The target is a KaiB domain-containing protein from Bacteroidota.

Target sequence: MEPLLDPADGPEEAAGPEYLLHLYITGATNNSTRAVRNIKEICEEHLKGRYELLIVDVYQQPELAQEKDLIGVPTLIKLRPGLVRRMVGDFSDRERVLKALGVIPPATVIGNE

Starting nanobody, numbered sequentially along the chain: DVQLVESGGGLVQAGGSLRVSCAASGRTSSIQVMGWFRQAPGKEREFVAAIQGIIGITYYADSVKGRFTISRDSAKNTVYLQMNSLKPEDTAVYYCAAGKRIHLTRLSERDVYAYWGQGTQVTVSS

The predicted pose of the binder on its target:
Amino acid sequence: MEPLLDPADGPEEAAGPEYLLHLYITGATNNSTRAVRNIKEICEEHLKGRYELLIVDVYQQPELAQEKDLIGVPTLIKLRPGLVRRMVGDFSDRERVLKALGVIPPATVIGNE
Amino acid sequence: DVQLVESGGGLVQAGGSLRVSCAASGRTSSIQVMGWFRQAPGKEREFVAAIQGIIGITYYADSVKGRFTISRDSAKNTVYLQMNSLKPEDTAVYYCAAGKRIHLTRLSERDVYAYWGQGTQVTVSS
């Protein structure tokens, strides 16, 4: 009997992070610095222990940004959970970021159609 | 390929200060984070501090926060660890490490770092 290699043998992909986030920045600009600090603060306050954040400096590693179709920087991409979501800016509006990531607090349940 | 060379270790009395440095050479464009780990005799290598590339955001282990400062000279691909208010428990071999990615939530983990130096001894006498 050969060993079975089950791709879902770890029922917790959550042994890895529940939230997988990539943040694309362009060097040491004020916007880039604020974006990194803002996202880190938000995630530590709301997602502590539940997220992984990879930061890509497009100036240093432009090849990592080529396929991402970035329309601006800084850009935050949530790769997990659920659908891929993208947000551009310095992320100073915490509620907007939390809503975009699908994290608490949820927006008012207003039945957006 | 990347080579890391530490320097500046030595003997210092408790309460004193010491600065260690790490120079990177080779394919340094692949380096996105640099950091320091330390290993005391009989203990596992533990995280001390890290600095991410161009923005210069820093991370510290709780045991050194407020006493140690990591900094970077991007022109020379060199990082420094300024160690103030040294204690005998800071005695260790200090290793420079470099990673290819900025895994912001995992900078304390050895597996994030692809390149390692040979280490420099820091001894803090009581």
């Amino acid at each position: 009997m050969e060993p079975l290699l089950d791709p879902a043998d770890g029922p917790e992909e959550a042994a890895g992070p529940e939230y997988l986030l990539h943040l694309y920045i362009t060097g040491a600009t004020n916007n880039s610095t604020r974006a990194v600090r803002n996202i880190k603060e938000i995630c530590e306050e709301h997602l502590k222990g539940r997220y992984e954040l990879l930061i890509v400096d497009v100036y240093q590693q432009p090849e990592l940004a080529q396929e991402k179709d970035l329309i601006g920087v800084p850009t935050l991409i949530k790769l997990r959970p659920g659908l891929v979501r993208r947000m551009v800016g310095d992320f100073s509006d915490r509620e907007r970021v939390l809503k975009a990531l699908g994290v608490i607090p949820p927006a008012t349940v207003i039945g957006n159609e | 390929d990347v080579q890391l060379v530490e320097s500046g270790g030595g003997l210092v009395q408790a309460g004193g200060s010491l600065r260690v440095s790490c120079a990177a050479s080779g394919r340094t464009s692949s380096i996105q984070v640099m950091g320091w780990f330390r290993q005391a005799p009989g203990k596992e290598r533990e995280f001390v501090a890290a600095i991410q590339g161009i923005i210069g955001i820093t991370y510290y282990a709780d045991s050194v926060k407020g006493r140690f400062t990591i900094s970077r000279d991007s022109a020379k691909n060199t990082v420094y660890l300024q160690m103030n208010s040294l204690k005998p428990e800071d005695t260790a071999v200090y290793y420079c490490a470099a990673g290819k990615r900025i895994h912001l939530t995992r900078l304390s983990e050895r597996d994030v770092y692809a390149y390692w130096g040979q280490g420099t001894q820091v001894t803090v006498s009581s």

All structures and binding effects described here are computed predictions, not measurements.

The first candidate is Y59Q/L104V, and we'd expect it to bind more strongly than the starting nanobody. In CDR3, V104 does everything the leucine did: it rests against target K40, L53 and I55 and forms a backbone hydrogen bond with L53. In CDR2, Y59 only grazed target K40, and the glutamine has no lasting contact. Valine favors an extended backbone, which may suit a segment lying along a target strand, but neither substitution is tested alone. Both are carried forward in the parent sequence, the best design so far, on which each new candidate is built.

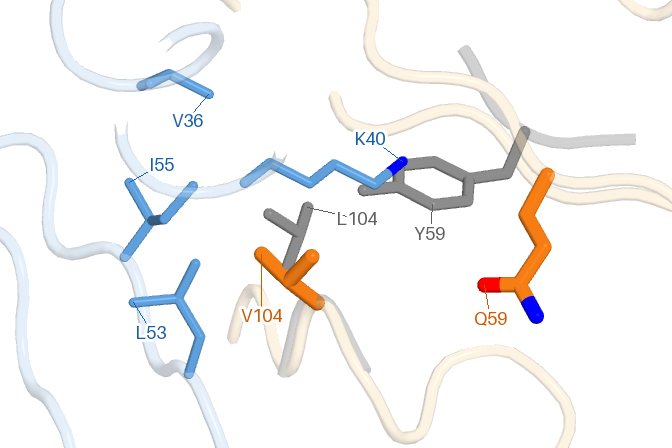
L104V and Y59Q near target V36, K40, L53 and I55, with old side chains in gray, new ones in orange and target residues in blue. The close-ups each come from a single predicted structure, whose polar contacts are dashed; only those that persist from model to model count as bonds in the text.

For V104W, the model predicts impaired binding relative to the parent sequence. The tryptophan preserves the backbone bond to target L53 and still lies against K40 and L53, but it loses target I55. This spot between a helix and a strand accommodates both leucine and valine, so the broad, rigid indole is probably the wrong shape for it. V104 stays.

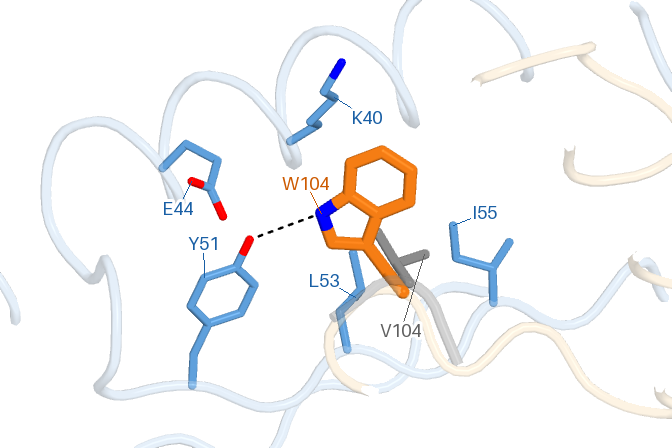
V104W with target K40, E44, Y51, L53 and I55.

Against the parent sequence, S29L/I102T is predicted to be much weaker. In the parent, S29 of CDR1 brushes target Q60, while I102 of CDR3 lies against target I55 and bonds to it backbone to backbone. The candidate cannot be placed on the target with confidence, so there are no new contacts to interpret. A smaller, polar threonine might weaken the nonpolar contact at 102, but the leucine could also be responsible. Neither is kept.

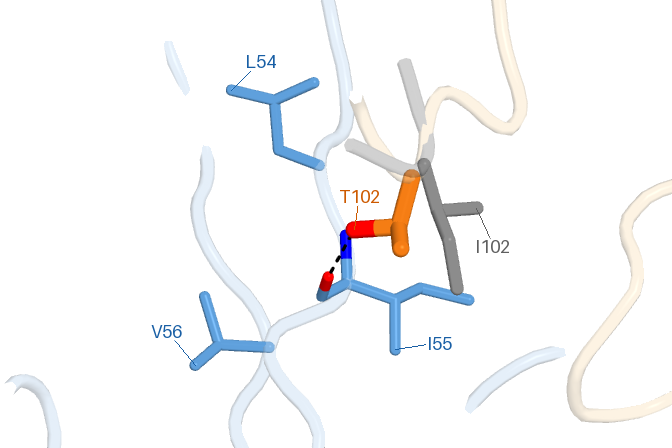
I102T with target L54, I55 and V56.

With I57D/R101L, we'd expect binding far stronger than that of the parent sequence. Binder I57, in CDR2, made only glancing contact with target V36 and K40, whereas the aspartate forms a salt bridge with K40. In CDR3, R101 lay against target L54 and L64, and the leucine now meets L54 and Q61. Both changes make chemical sense: an acid faces a lysine, and a nonpolar side chain replaces a charged one beside a target leucine.

The pose also shifts in CDR2. Binder I54 gains target V36 and loses G27, while binder I55 gains target R37 and loses I25. The credit cannot be divided between the substitutions, and both join the parent sequence.

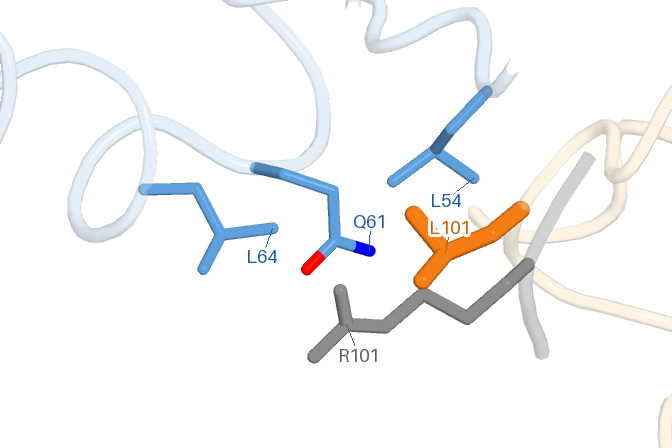
R101L with target L54, Q61 and L64.

The model's verdict on S29A/I102F is reduced binding. A29 skims target Q60 as the serine did, and F102 retains both the backbone bond and the packing with target I55. The losses appear elsewhere, as binder I54 leaves target V36 and binder L101 leaves target Q61. The larger ring may nudge the nanobody out of position, although the alanine's share is unknown. The parent sequence is unchanged.

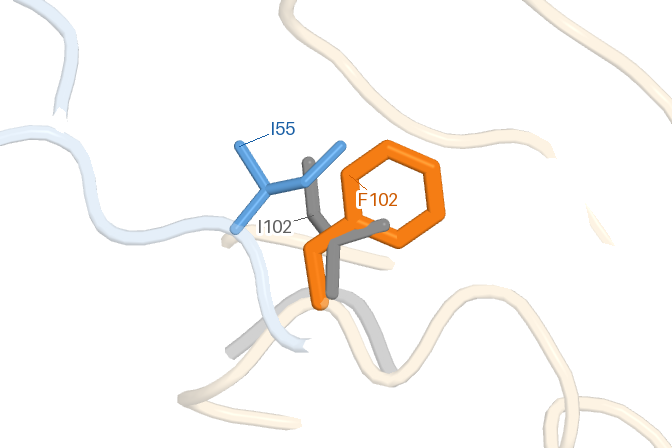
I102F beside target I55.

Compared with the parent sequence, T105K is predicted to be much weaker. The CDR3 threonine sits against target Y51 and E52, at the start of the strand that this loop follows. The lysine keeps Y51, gives up E52 and reaches target E44 to form a salt bridge. An exposed ion pair often yields little, because both charges shed water and a flexible side chain must be held still. Here it presumably fails to replace the close fit of threonine, which is retained.

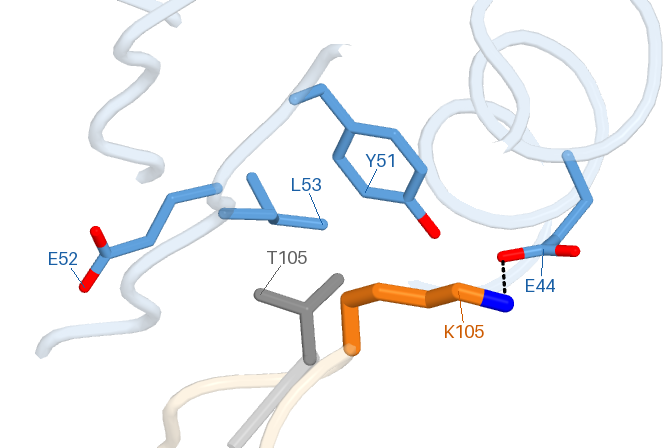
T105K with target E44, Y51, E52 and L53.

For L101F/H103Y, we'd expect binding to fall well below that of the parent sequence. F101 touches the same target residues as the leucine, L54 and Q61. H103, also in CDR3, was seated against target L54, but the tyrosine makes only slight contact with L53 and L54. That loosening points toward position 103, yet two enlarged side chains around the same target leucine could also crowd each other. Both substitutions are dropped.

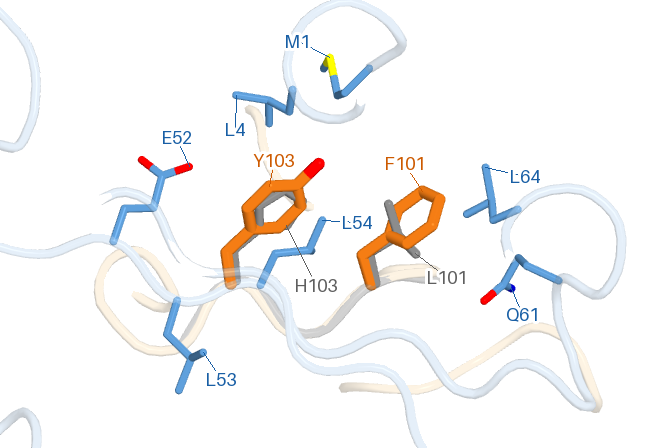
L101F and H103Y with target residues including E52, L53, L54, Q61 and L64.

For I54M, the model predicts poorer binding. In CDR2, the isoleucine spans target I25, on a strand, and V36, on a helix. Methionine keeps I25 but trades V36 for the loop residues G27 and A28. A flexible chain lying against these small residues probably offers less than a branched one seated between two hydrophobic side chains. The parent sequence keeps I54.

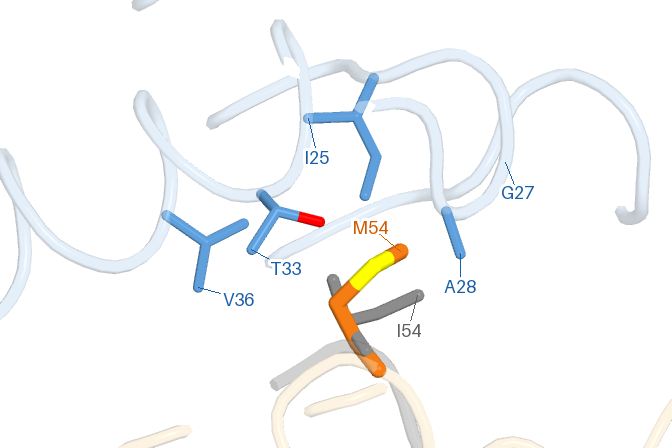
I54M with target I25, G27, A28, T33 and V36.

Set against the parent sequence, Q32L is predicted to be stronger. The CDR1 glutamine only brushed target D57 and Q60, whereas the leucine settles against target D57. Binder S29 also gains a hydrogen bond to target Q60, while binder T105 loses its contact with target E52. Leucine cannot pair with the aspartate's charge, so the benefit may come from covering its nonpolar portion and positioning CDR1 better. Q32L enters the parent sequence.

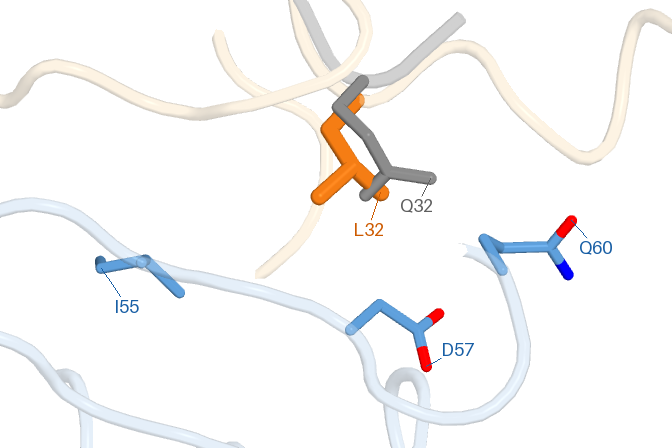
Q32L with target I55, D57 and Q60.

We'd expect L32I/T105K to bind far more weakly than this new parent sequence. Isoleucine at 32 scarcely reaches target D57. In the current parent, T105 lies against target Y51 and hydrogen-bonds to its backbone. Lysine keeps the packing but loses that bond, again pairing with target E44, and binder L101 slips off target Q61. Since T105K was strongly unfavorable alone, it may explain much of the drop, leaving the cost of L32I uncertain. Neither is adopted.

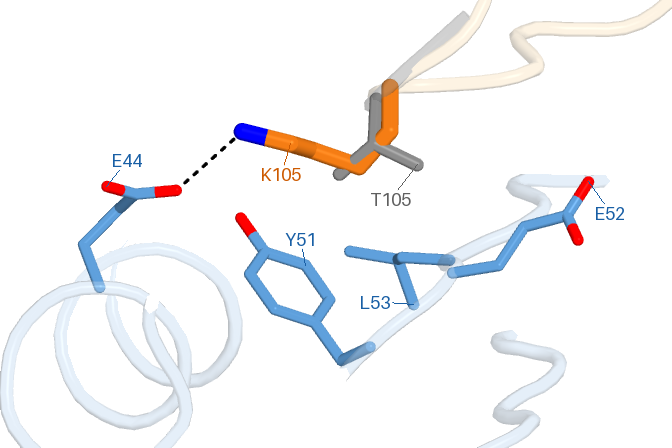
T105K with target E44, Y51, E52 and L53.

The model predicts severely impaired binding for I102N. Asparagine maintains the backbone bond and the contact with target I55, but the nanobody shifts. Binder L32 moves from target D57 to Q61, binder S29 loses its bond to target Q60, and binder I54 leaves target V36. New polar links do not compensate: a salt bridge from binder D57 to target R37, and a backbone hydrogen bond from binder K100 to target Q61.

This lone substitution shows that the side chain at 102 matters even when the backbone pairing survives. A polar amide is probably a poor partner for the target's isoleucine, and I102 stays.

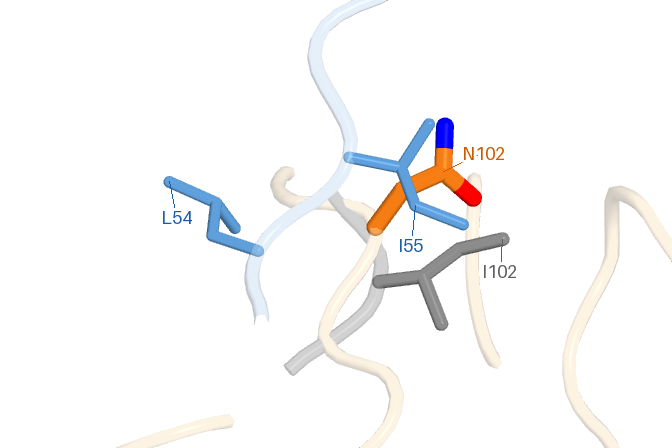
I102N with target L54 and I55.

Relative to the parent sequence, I54L/I102V is predicted to be much weaker. Binder L54 keeps target V36 but exchanges I25 for A28. V102 preserves the backbone bond and packing with target I55, and binder R27 picks up a hydrogen bond to target Q60. These modest changes do not readily explain so large a drop. Altered branching at 54 and one less carbon at 102 may each loosen the fit. Both isoleucines are retained.

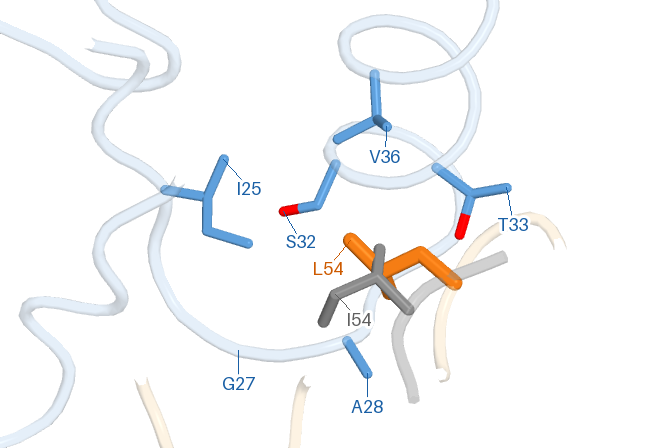
I54L with target I25, G27, A28, S32, T33 and V36.

For I55Y/D57N, we'd expect binding far below that of the parent sequence. Binder I55 rests on target T33 and V36 in the helix. The tyrosine keeps V36, leaves T33, spreads onto I25 and A28, and hydrogen-bonds to the backbone of G27. Its neighbor, binder I54, loses both I25 and V36, as though displaced by the ring.

Meanwhile, the neutral N57 forfeits the salt bridge to target K40 and finds no stable partner. Binder L32 gains contact with target Q60, but binder S29 loses its bond there. Either substitution could account for the decline, and neither is kept.

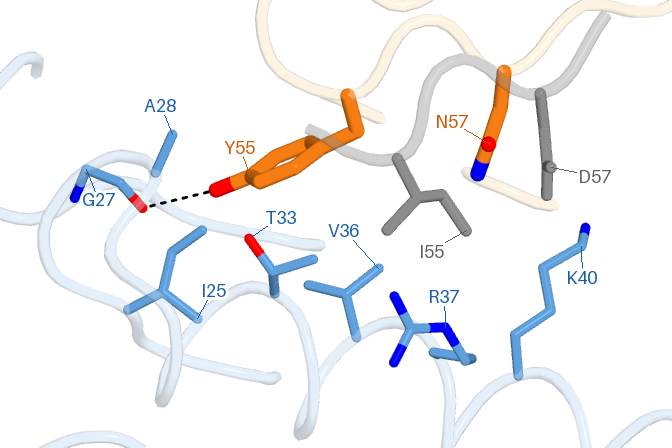
I55Y and D57N with target I25, G27, A28, T33, V36, R37 and K40.

The model's prediction for K100V/V104N is greatly reduced binding. Position 100 in CDR3 only grazes target Q61, as either lysine or valine. N104 holds on to target L53, including the backbone bond, but loses K40 and I55, and the bond from binder S29 to target Q60 disappears too. Placing an amide in a site suited to aliphatic side chains is the likelier cause, though it is not isolated. The parent sequence stands.

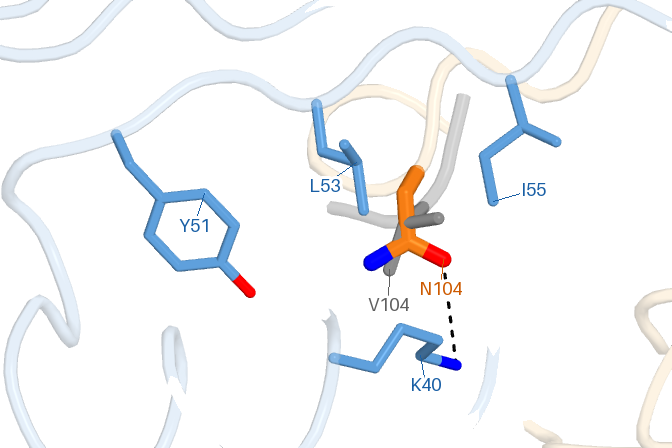
V104N with target K40, Y51, L53 and I55.

Next to the parent sequence, I54L/L101K is predicted to be weaker. This time binder L54 touches target I25 and A28 and misses V36, so once more the replacement fails to span I25 and V36. In the current parent, L101 nestles among target L54, V56, Q61 and L64. Lysine retains only L54 and V56, and brings a charge to a largely nonpolar patch. Both changes plausibly contribute, and both are discarded.

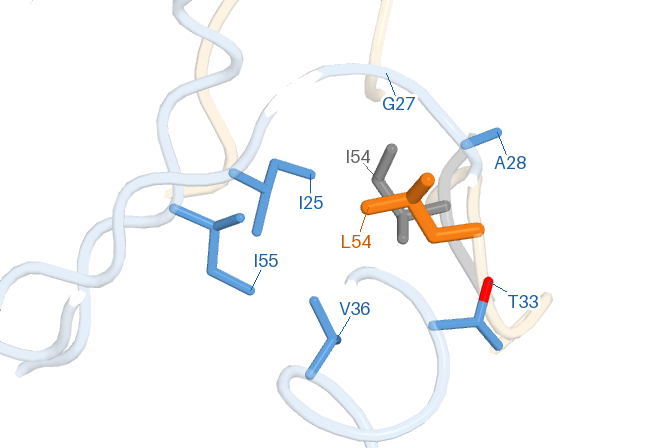
I54L with target I25, G27, A28, T33, V36 and I55.

With S30H, we'd expect a large loss of binding relative to the parent sequence. The CDR1 serine hardly meets target Q60, while the histidine both presses against it and hydrogen-bonds to it. However, binder L101 loses target Q61. The added bulk may disturb how CDR1 and CDR3 share this target loop, but the contacts do not account well for the size of the effect. S30 stays.

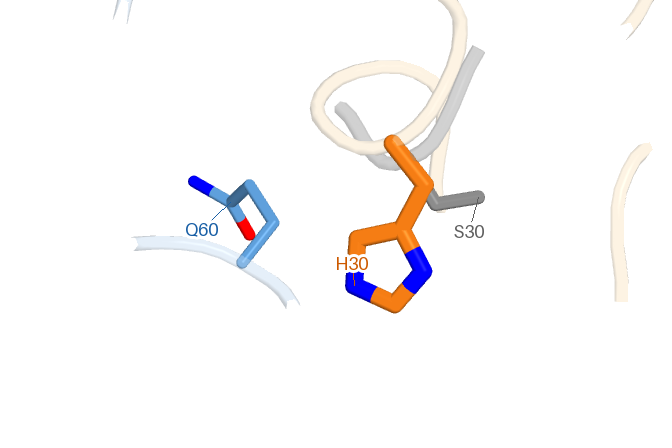
S30H beside target Q60.

For L32Q/Q52T, the model predicts diminished binding. Restoring glutamine at 32 replaces the packing on target D57 with light contact to D57 and Q60. In CDR2, Q52 skimmed target V36, and the threonine has no consistent partner. Binder T105 regains target E52, while binder I54 loses target V36. The result agrees with the earlier gain from Q32L, although Q52T may also contribute. Neither substitution is carried forward.

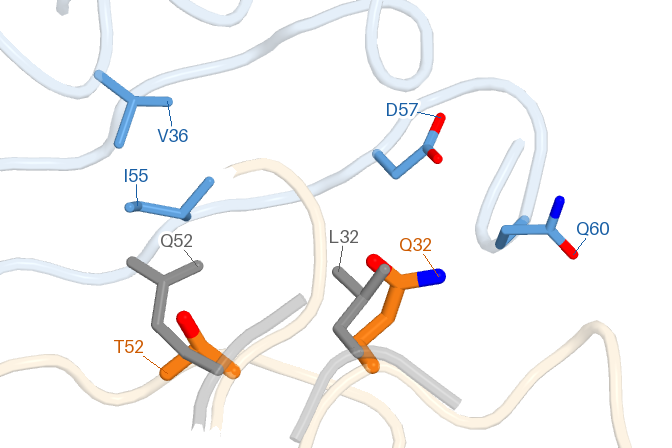
L32Q and Q52T with target V36, I55, D57 and Q60.

The best design overall is therefore the parent sequence carrying Q32L, I57D, Y59Q, R101L and L104V. Its interface is modelled with confidence, and it is predicted to bind much more strongly than the starting nanobody.

Final sequence: DVQLVESGGGLVQAGGSLRVSCAASGRTSSILVMGWFRQAPGKEREFVAAIQGIIGDTQYADSVKGRFTISRDSAKNTVYLQMNSLKPEDTAVYYCAAGKLIHVTRLSERDVYAYWGQGTQVTVSS

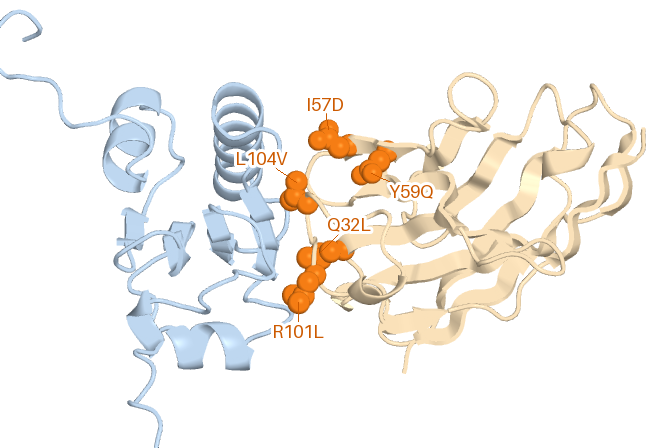
The whole final complex, with the target in pale blue, the binder in pale orange and the side chains that differ from the start as orange spheres.

For this target, the predictions favor a CDR3 that runs along the strand from Y51 to V56, with binder positions 102 and 104 bonding backbone to backbone with target I55 and L53. Aliphatic side chains suit this stretch: leucine at 101 for the patch around target L54, V56 and L64, isoleucine at 102, and valine at 104. Binder H103 covers target L54, and the compact T105 bonds to the backbone of target Y51. Binder R106, never varied here, forms a salt bridge with target E52.

In CDR2, the predictions favor isoleucines at 54 and 55 to cover target I25, T33 and V36, and an aspartate at 57 facing target K40. In CDR1, they favor leucine at 32 against target D57 and serines at 29 and 30, with S29 bonding to target Q60.

They argue against larger aromatic rings in these fitted sites, polar side chains at 102 or 104, and lysine at 101 or 105, though several of these were tried only in pairs. Even conservative replacements of I54 fare poorly. A new hydrogen bond or salt bridge is not enough by itself, since several candidates gain one while losing packing and are predicted to bind more weakly.